# Side-chain replacements in a nanobody against a HigB toxin

The target is a type II toxin-antitoxin system HigB family toxin from Duganella.

Target sequence: MRLVSLKVLKDFCSRRPDASGSVRQWAQRIDSITPGNFSELRSFFGSVDHISPFTVFNLGGNKFRLIATVHYASGAVFIRWMLTHAEYDKWTRRYLQGKIKK

Starting nanobody, numbered sequentially along the chain: QVQLQESGGGLVMTGGSLRLSCAVSGRTFNIGAAAWFRQAPGKEREFVSGMDLSGGTTYSADSVKDRFTISRDKTKNTVYLQMNSLKPEDTAVYYCAAGLYWLDDYYDSEDLYLYWGQGTQVTVSS

In silico complex, binder last:
Amino acid sequence: MRLVSLKVLKDFCSRRPDASGSVRQWAQRIDSITPGNFSELRSFFGSVDHISPFTVFNLGGNKFRLIATVHYASGAVFIRWMLTHAEYDKWTRRYLQGKIKK
Amino acid sequence: QVQLQESGGGLVMTGGSLRLSCAVSGRTFNIGAAAWFRQAPGKEREFVSGMDLSGGTTYSADSVKDRFTISRDKTKNTVYLQMNSLKPEDTAVYYCAAGLYWLDDYYDSEDLYLYWGQGTQVTVSS
Repeated sequence: MRLVSLKVLKDFCSRRPDASGSVRQWAQRIDSITPGNFSELRSFFGSVDHISPFTVFNLGGNKFRLIATVHYASGAVFIRWMLTHAEYDKWTRRYLQGKIKK
Repeated sequence: QVQLQESGGGLVMTGGSLRLSCAVSGRTFNIGAAAWFRQAPGKEREFVSGMDLSGGTTYSADSVKDRFTISRDKTKNTVYLQMNSLKPEDTAVYYCAAGLYWLDDYYDSEDLYLYWGQGTQVTVSS
């Protein structure tokens, strides 16, 4: 799939170089697949959640969360956030409060 | 689905020159960085030279910076390593690598690069 907003990953890995290997492994897999829907996407990853309108990927054995909007028809992944586990806990509270711009 | 194929390696005398080529094929729309690494027998693989494909910025390891130049041809989708004033210590297998983006303080780390070629042998004789 085509990756959009790679700057999000670049900026995160600049402050957290320990994420670079996990981002590489995720990117290799996402680059090699063309899933038609979430169910098919989920079959390629050990852990992935749908939190409408977002798809949440687990990276680095649960250390990191990549939050994206996946456009199956165009084959594109729009990267919205790259977060540590602690940052993701804050994000989910904000999501449930309706404070996350969709 | 990105493939890298190196060519241009071989045997050369000390002081000679070689130009390595790396043909990049497949779905390249996520690629924003390229680099050359090398591995001598019994040694760890090491960074040689790299390029930010978005801005054209280049960087070479101190041991080669005055002698080796990375470049690219966008129309041929090919990355080059021009190697001049070759020394016996330059003898190694040379690998082309491609990644998503360039990191100014991390470009020499192998884990930045998603795709790797099979390598091409360079042998510098005295």

All structures here are computed, so read every effect on binding as a prediction, not a measurement.

1. Is predicted binding impaired by L100F/Y101F/D111E? No, it is about the same. In the binder's CDR3, F100 trades target L6 for Q28 and D31, while F101 trades target L9 for V23. E111 forms a salt bridge with target R24, as does binder D52 with target K10, but binder Y106 leaves target P17 and S20. Gains and losses may cancel. The starting design remains the parent, the design on which the next variant is built.

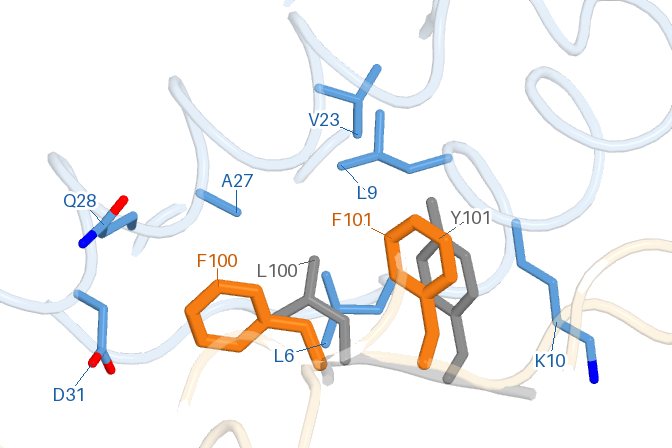
Y101F and L100F beside target L6, K10, V23 and A27, with old side chains gray, new ones orange and target residues blue. In every panel, a dashed line is a polar contact in that particular model; the text goes by what most predictions agree on, which may be fewer bonds.

2. After F29Y/D111K/Y113S, does predicted binding go down? No, it rises sharply. In CDR1, Y29 keeps the phenylalanine's contact with target R2 and also reaches M1. In CDR3, K111 exchanges contact with target G21 for a backbone hydrogen bond to R24, while S113, like the tyrosine, only grazes R24. Binder L112 also settles against target S20. No single replacement can be credited, and all three pass into the new parent.

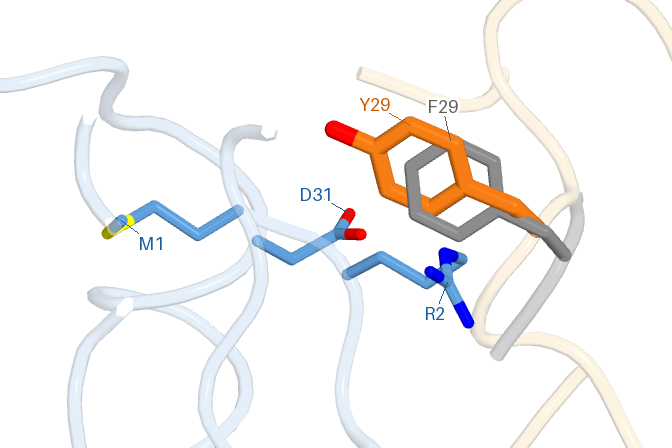
F29Y with target M1, R2 and D31.

3. Does the D52N/K111D/L114I variant improve predicted binding? No, it is a large regression, with no reliable placement on the target. In the parent, D52 in CDR2 has no stable contact, K111 bonds to target R24, and L114 lies against target R24 and Q28, its backbone bonding to Q28. Isoleucine branches closer to the backbone and may fit poorly there, but the cause is unresolved. The parent stays.

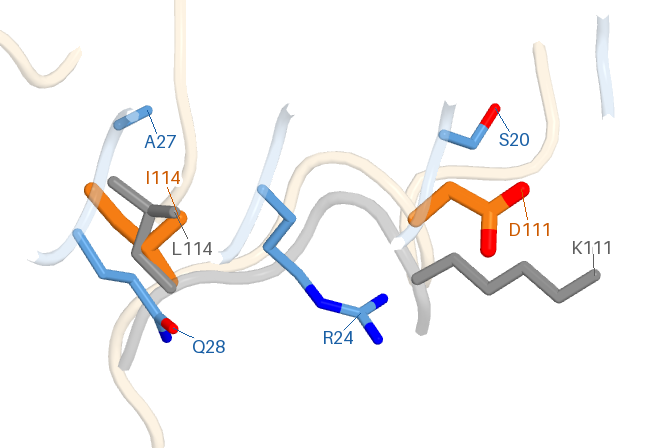
L114I and K111D near target S20, R24, A27 and Q28.

4. Is predicted binding impaired by L100F/K111N/L112D? Yes, severely. The binder moves to a different pose, where F100 and N111 merely brush target D89 and H85. The parent's leucines had rested on the target's helices, L100 on L6 and A27, and L112 on S20. A charged aspartate may be a poor substitute for such packing. The variant is dropped.

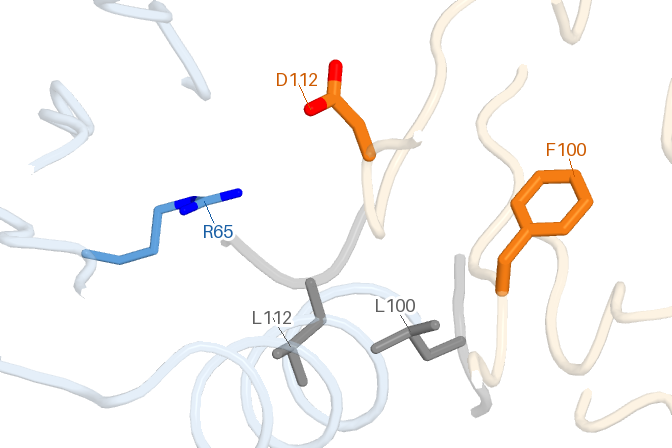
L100F and L112D near target R65, with the parent superimposed on the new pose.

5. With R27L/E110V/Y115W, is binding expected to fall? Yes, it falls, and the pose changes. In the parent, R27 in CDR1 hydrogen-bonds to the backbone of target D31, Y115 in CDR3 also bonds to D31, and E110 only skims target R24. None of the new side chains holds a stable contact. Losing the arginine and the tyrosine hydroxyl plausibly loosens the hold on D31, and the parent is kept.

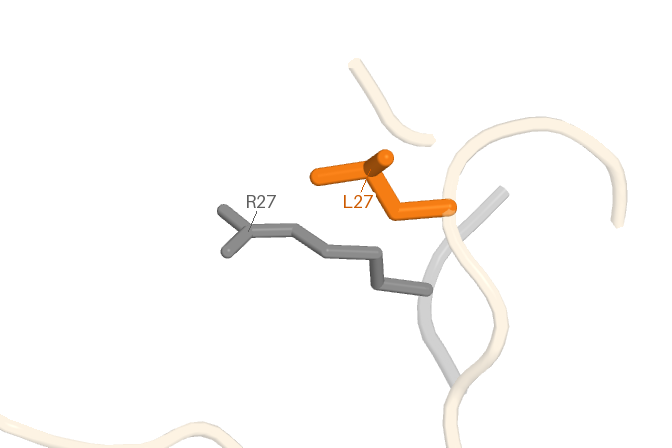
R27L, with the parent superimposed on the new pose and no target residue close enough to draw.

6. Is R27Q/W102Y/S113D a predicted improvement? No, a regression, again in a different pose. Binder R27 loses its bond to target D31, position 102 loses its backbone bond to target K10, and D113 finds no partner. Glutamine can donate hydrogen bonds but is shorter than arginine and uncharged, which may matter here. Nothing is carried forward.

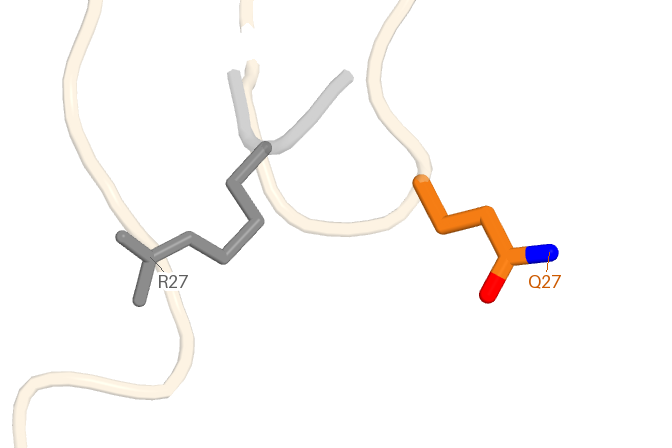
R27Q, with the parent overlaid on the new pose and no target residue in drawing range.

7. Is modeled binding impaired by Y29V/N30D/Y101W? Yes, greatly, and no dependable pose emerges. In the parent, Y29 covers target M1 and R2, and Y101 touches target K10. Binder N30 hydrogen-bonds to target D31 and to the backbone of M1 and L3. Aspartate lacks the amide's donor group and would put a negative charge beside D31, a likely contributor. The parent stands.

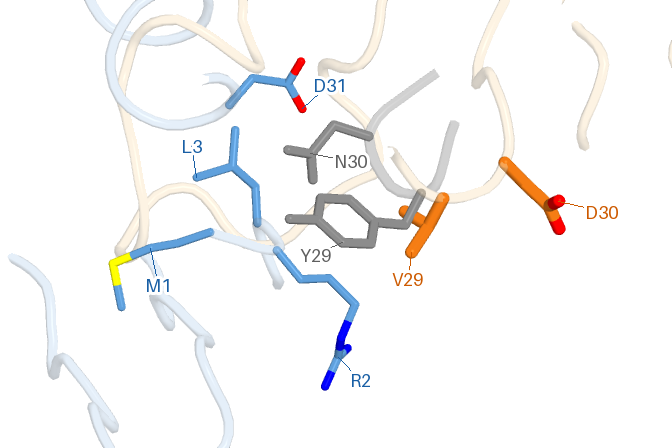
N30D and Y29V with target M1, R2, L3 and D31, the variant superimposed on the parent's pose.

8. After L100F/Y101W/S113M, does computed binding go down? Yes, it goes down. W101 spreads from target K10 onto L6, L9 and V23, while F100 again gives up target L6 for Q28 and D31. M113 makes no stable contact. Binder L112 loses target S20, and binder L114 loses its backbone bond to target Q28. The larger rings may gain local contact at the expense of the rest of CDR3. The parent is unchanged.

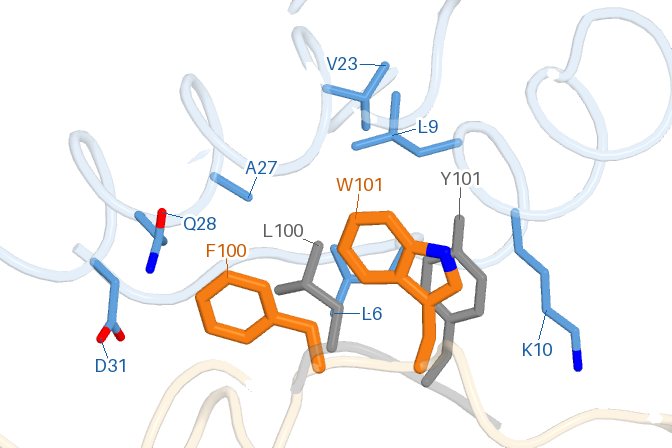
Y101W and L100F among target L6, L9, K10, V23, A27, Q28 and D31.

9. Does N30L/L100V/Y101L improve predicted binding? No, it is much worse, and the binder cannot be placed with confidence. Leucine cannot make the side-chain hydrogen bonds of binder N30. Valine shortens the reach of position 100 toward target L6 and A27, and L101 removes the ring beside target K10. Any of these could contribute, and none is kept.

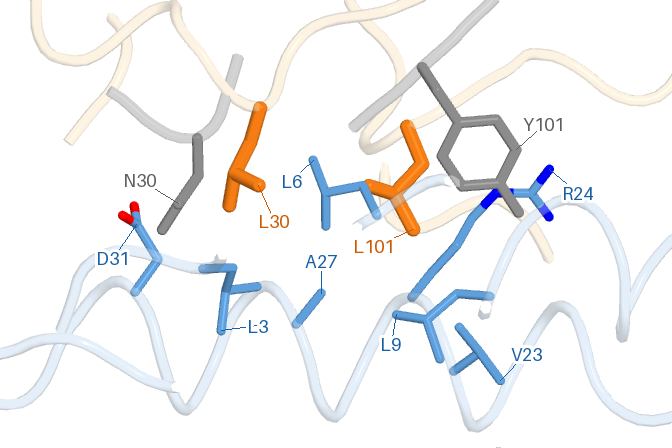
N30L and Y101L near target L3, L6, L9, A27 and D31.

10. Is predicted binding impaired by S54K/Y101F/D108Y? Not at all; it is greatly enhanced. F101 lies against target L9, K10 and C13, where the tyrosine touched only K10. In CDR3, Y108 rests on target P17 and S20, whereas the aspartate had no stable contact. Position 54 in CDR2 has none before or after. Better nonpolar packing is a plausible explanation, though Y101F also appeared in variant 1 without a net gain. This variant becomes the parent.

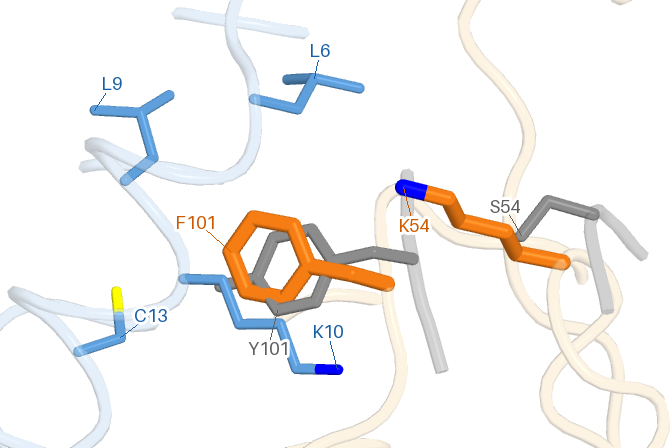
Y101F and S54K, with target L6, L9, K10 and C13.

11. With L100M/F101G/Y108E, does predicted binding decline? Yes, steeply, and the pose shifts. M100 keeps target A27 but loses L6. Glycine at 101 has no side chain to cover target L9, K10 and C13, and E108 leaves target P17 and S20. Binder L103 and L112 lose contacts too, suggesting that the rings help seat the whole loop. The parent is retained.

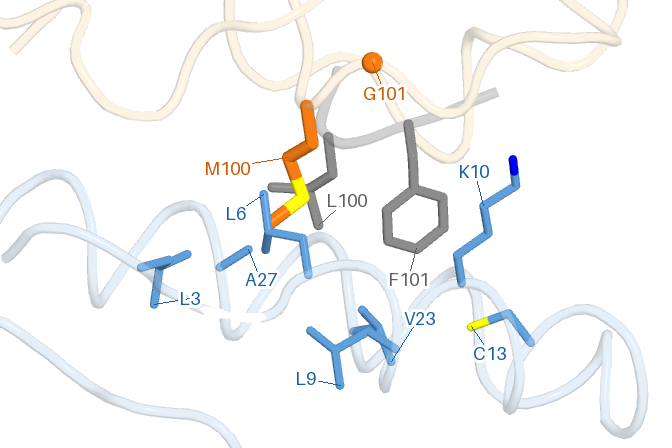
L100M and F101G near target L6, L9, K10, C13 and A27.

12. Is Y108S/L114H/Y115H expected to bind better? No, far worse. H114 still touches and hydrogen-bonds to target Q28 but loses R24. S108 lets go of target P17 and S20, and H115 loses the bond to target D31. As the pose shifts, binder N30 and L100 gain contact around D31, while F101 loses its whole patch. Smaller, polar side chains appear unable to hold this arrangement, and the variant is discarded.

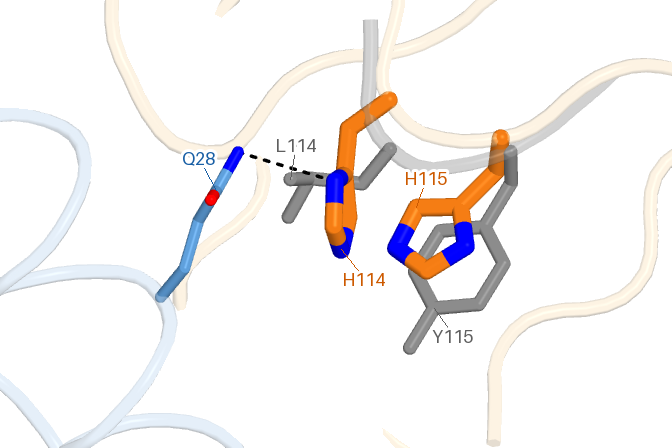
L114H and Y115H with target Q28, the parent superimposed on the new pose.

13. Is computed binding impaired by Y29L/L100F/Y108H? Yes, badly. The pose shifts, and all three positions lose their target partners: M1 and R2 for 29, L6 and A27 for 100, and P17 and S20 for 108. Binder L114 also loses its backbone bond to target Q28. No variant containing F100 has beaten its parent, hinting that leucine fits better, although that replacement is never tested alone. The parent stays.

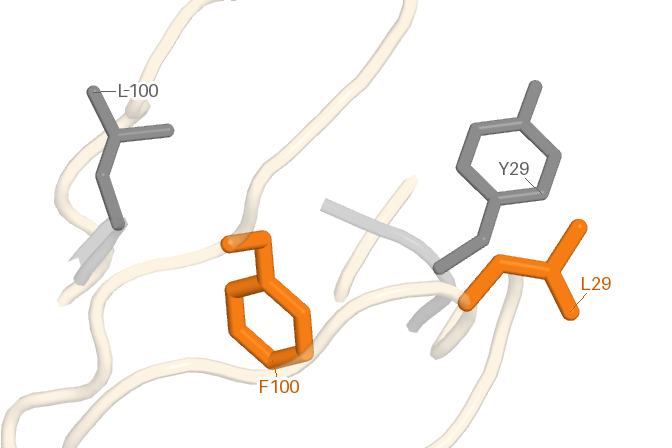
L100F and Y29L, with the parent overlaid on the new pose and no target residue near enough to show.

14. After Y29M/N30L/L114G, does modeled binding go down? Yes, a long way, leaving no trustworthy pose. The binder gives up the ring beside target M1 and R2, the amide that bonds to target M1, L3 and D31, and the leucine against target R24 and Q28. Weakening CDR1 and CDR3 together probably leaves too little to fix its position. These replacements are dropped.

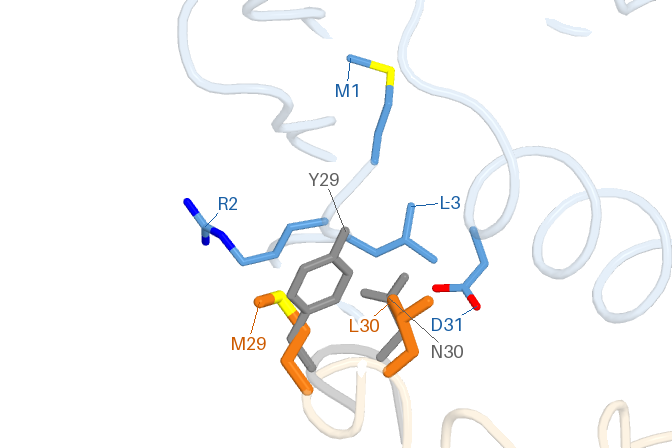
N30L and Y29M with target M1, R2, L3 and D31, the variant overlaid on the parent's pose.

15. Does Y29F/K54N/L112G improve predicted binding? No, it is a large regression. F29 preserves contact with target M1 and R2, and position 54 remains without a stable partner. G112, however, loses the leucine's contact with target S20 and V23. The pose shifts: binder F101 trades target C13 for V23, Y108 leaves target P17, and L114 loses its bond to target Q28. Removing the leucine is the likeliest cause, though it is not isolated. The parent is kept.

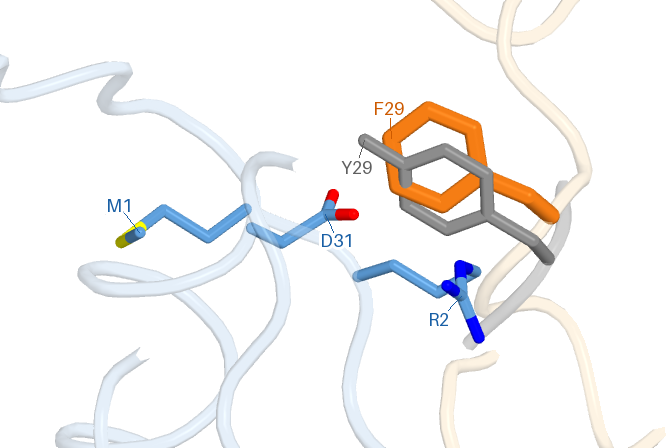
Y29F beside target M1, R2 and D31.

16. Is predicted binding impaired by N30A/Y108M/Y115Q? Yes, heavily, with no reliable pose. Alanine cannot reproduce the side-chain bonds of binder N30, methionine removes the ring against target P17 and S20, and glutamine replaces the tyrosine that bonds to target D31. Every variant that replaces N30 has lacked a reliable pose, though always with other changes present. The parent stands.

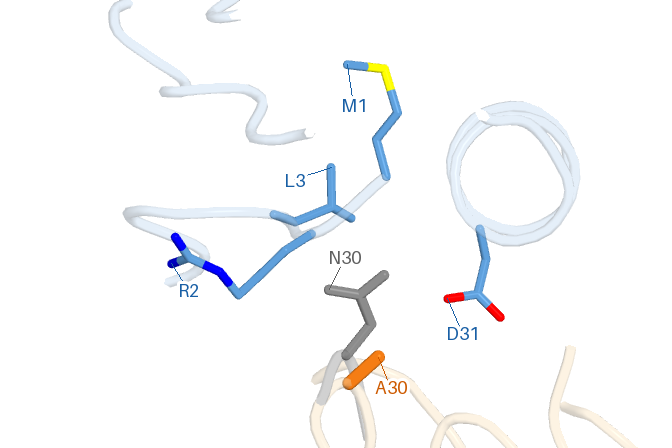
N30A with target M1, R2, L3 and D31, the variant superimposed on the parent's pose.

The best design is variant 10, which carries F29Y/S54K/Y101F/D108Y/D111K/Y113S. It is predicted to bind far better than the starting nanobody, with a confidently modeled interface.

Final sequence: QVQLQESGGGLVMTGGSLRLSCAVSGRTYNIGAAAWFRQAPGKEREFVSGMDLKGGTTYSADSVKDRFTISRDKTKNTVYLQMNSLKPEDTAVYYCAAGLFWLDDYYYSEKLSLYWGQGTQVTVSS

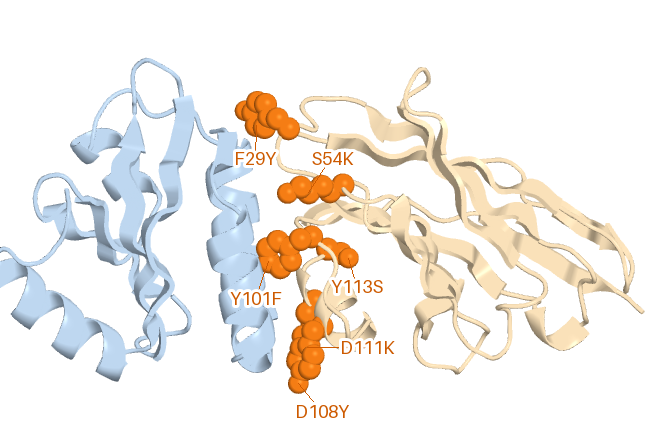
The final complex, with the target pale blue, the binder pale orange and side chains that differ from the start as orange spheres.

The predictions favor a binder that hydrogen-bonds to the target's N-terminus and D31 while covering the neighboring helices with nonpolar side chains. For the polar part, they favor binder N30 at target M1, L3 and D31, supported by binder R27 and Y115 at D31, with an aromatic ring at 29 against target M1 and R2.

Along the helices, they favor binder leucines at 100 (target L6 and A27), 112 (target S20 and V23) and 114 (target R24 and Q28). Rings suit binder positions 101 and 108: phenylalanine against target L9, K10 and C13, and tyrosine against target P17 and S20. Backbone bonds from binder W102 to target K10 and from binder L114 to target Q28 complete the hold.

The predictions disfavor replacing binder N30, R27 or Y115, enlarging 100 and 101 together, and putting glycine or small polar or acidic residues at the CDR3 packing positions. Because replacements always come in groups, each single-position preference remains an inference.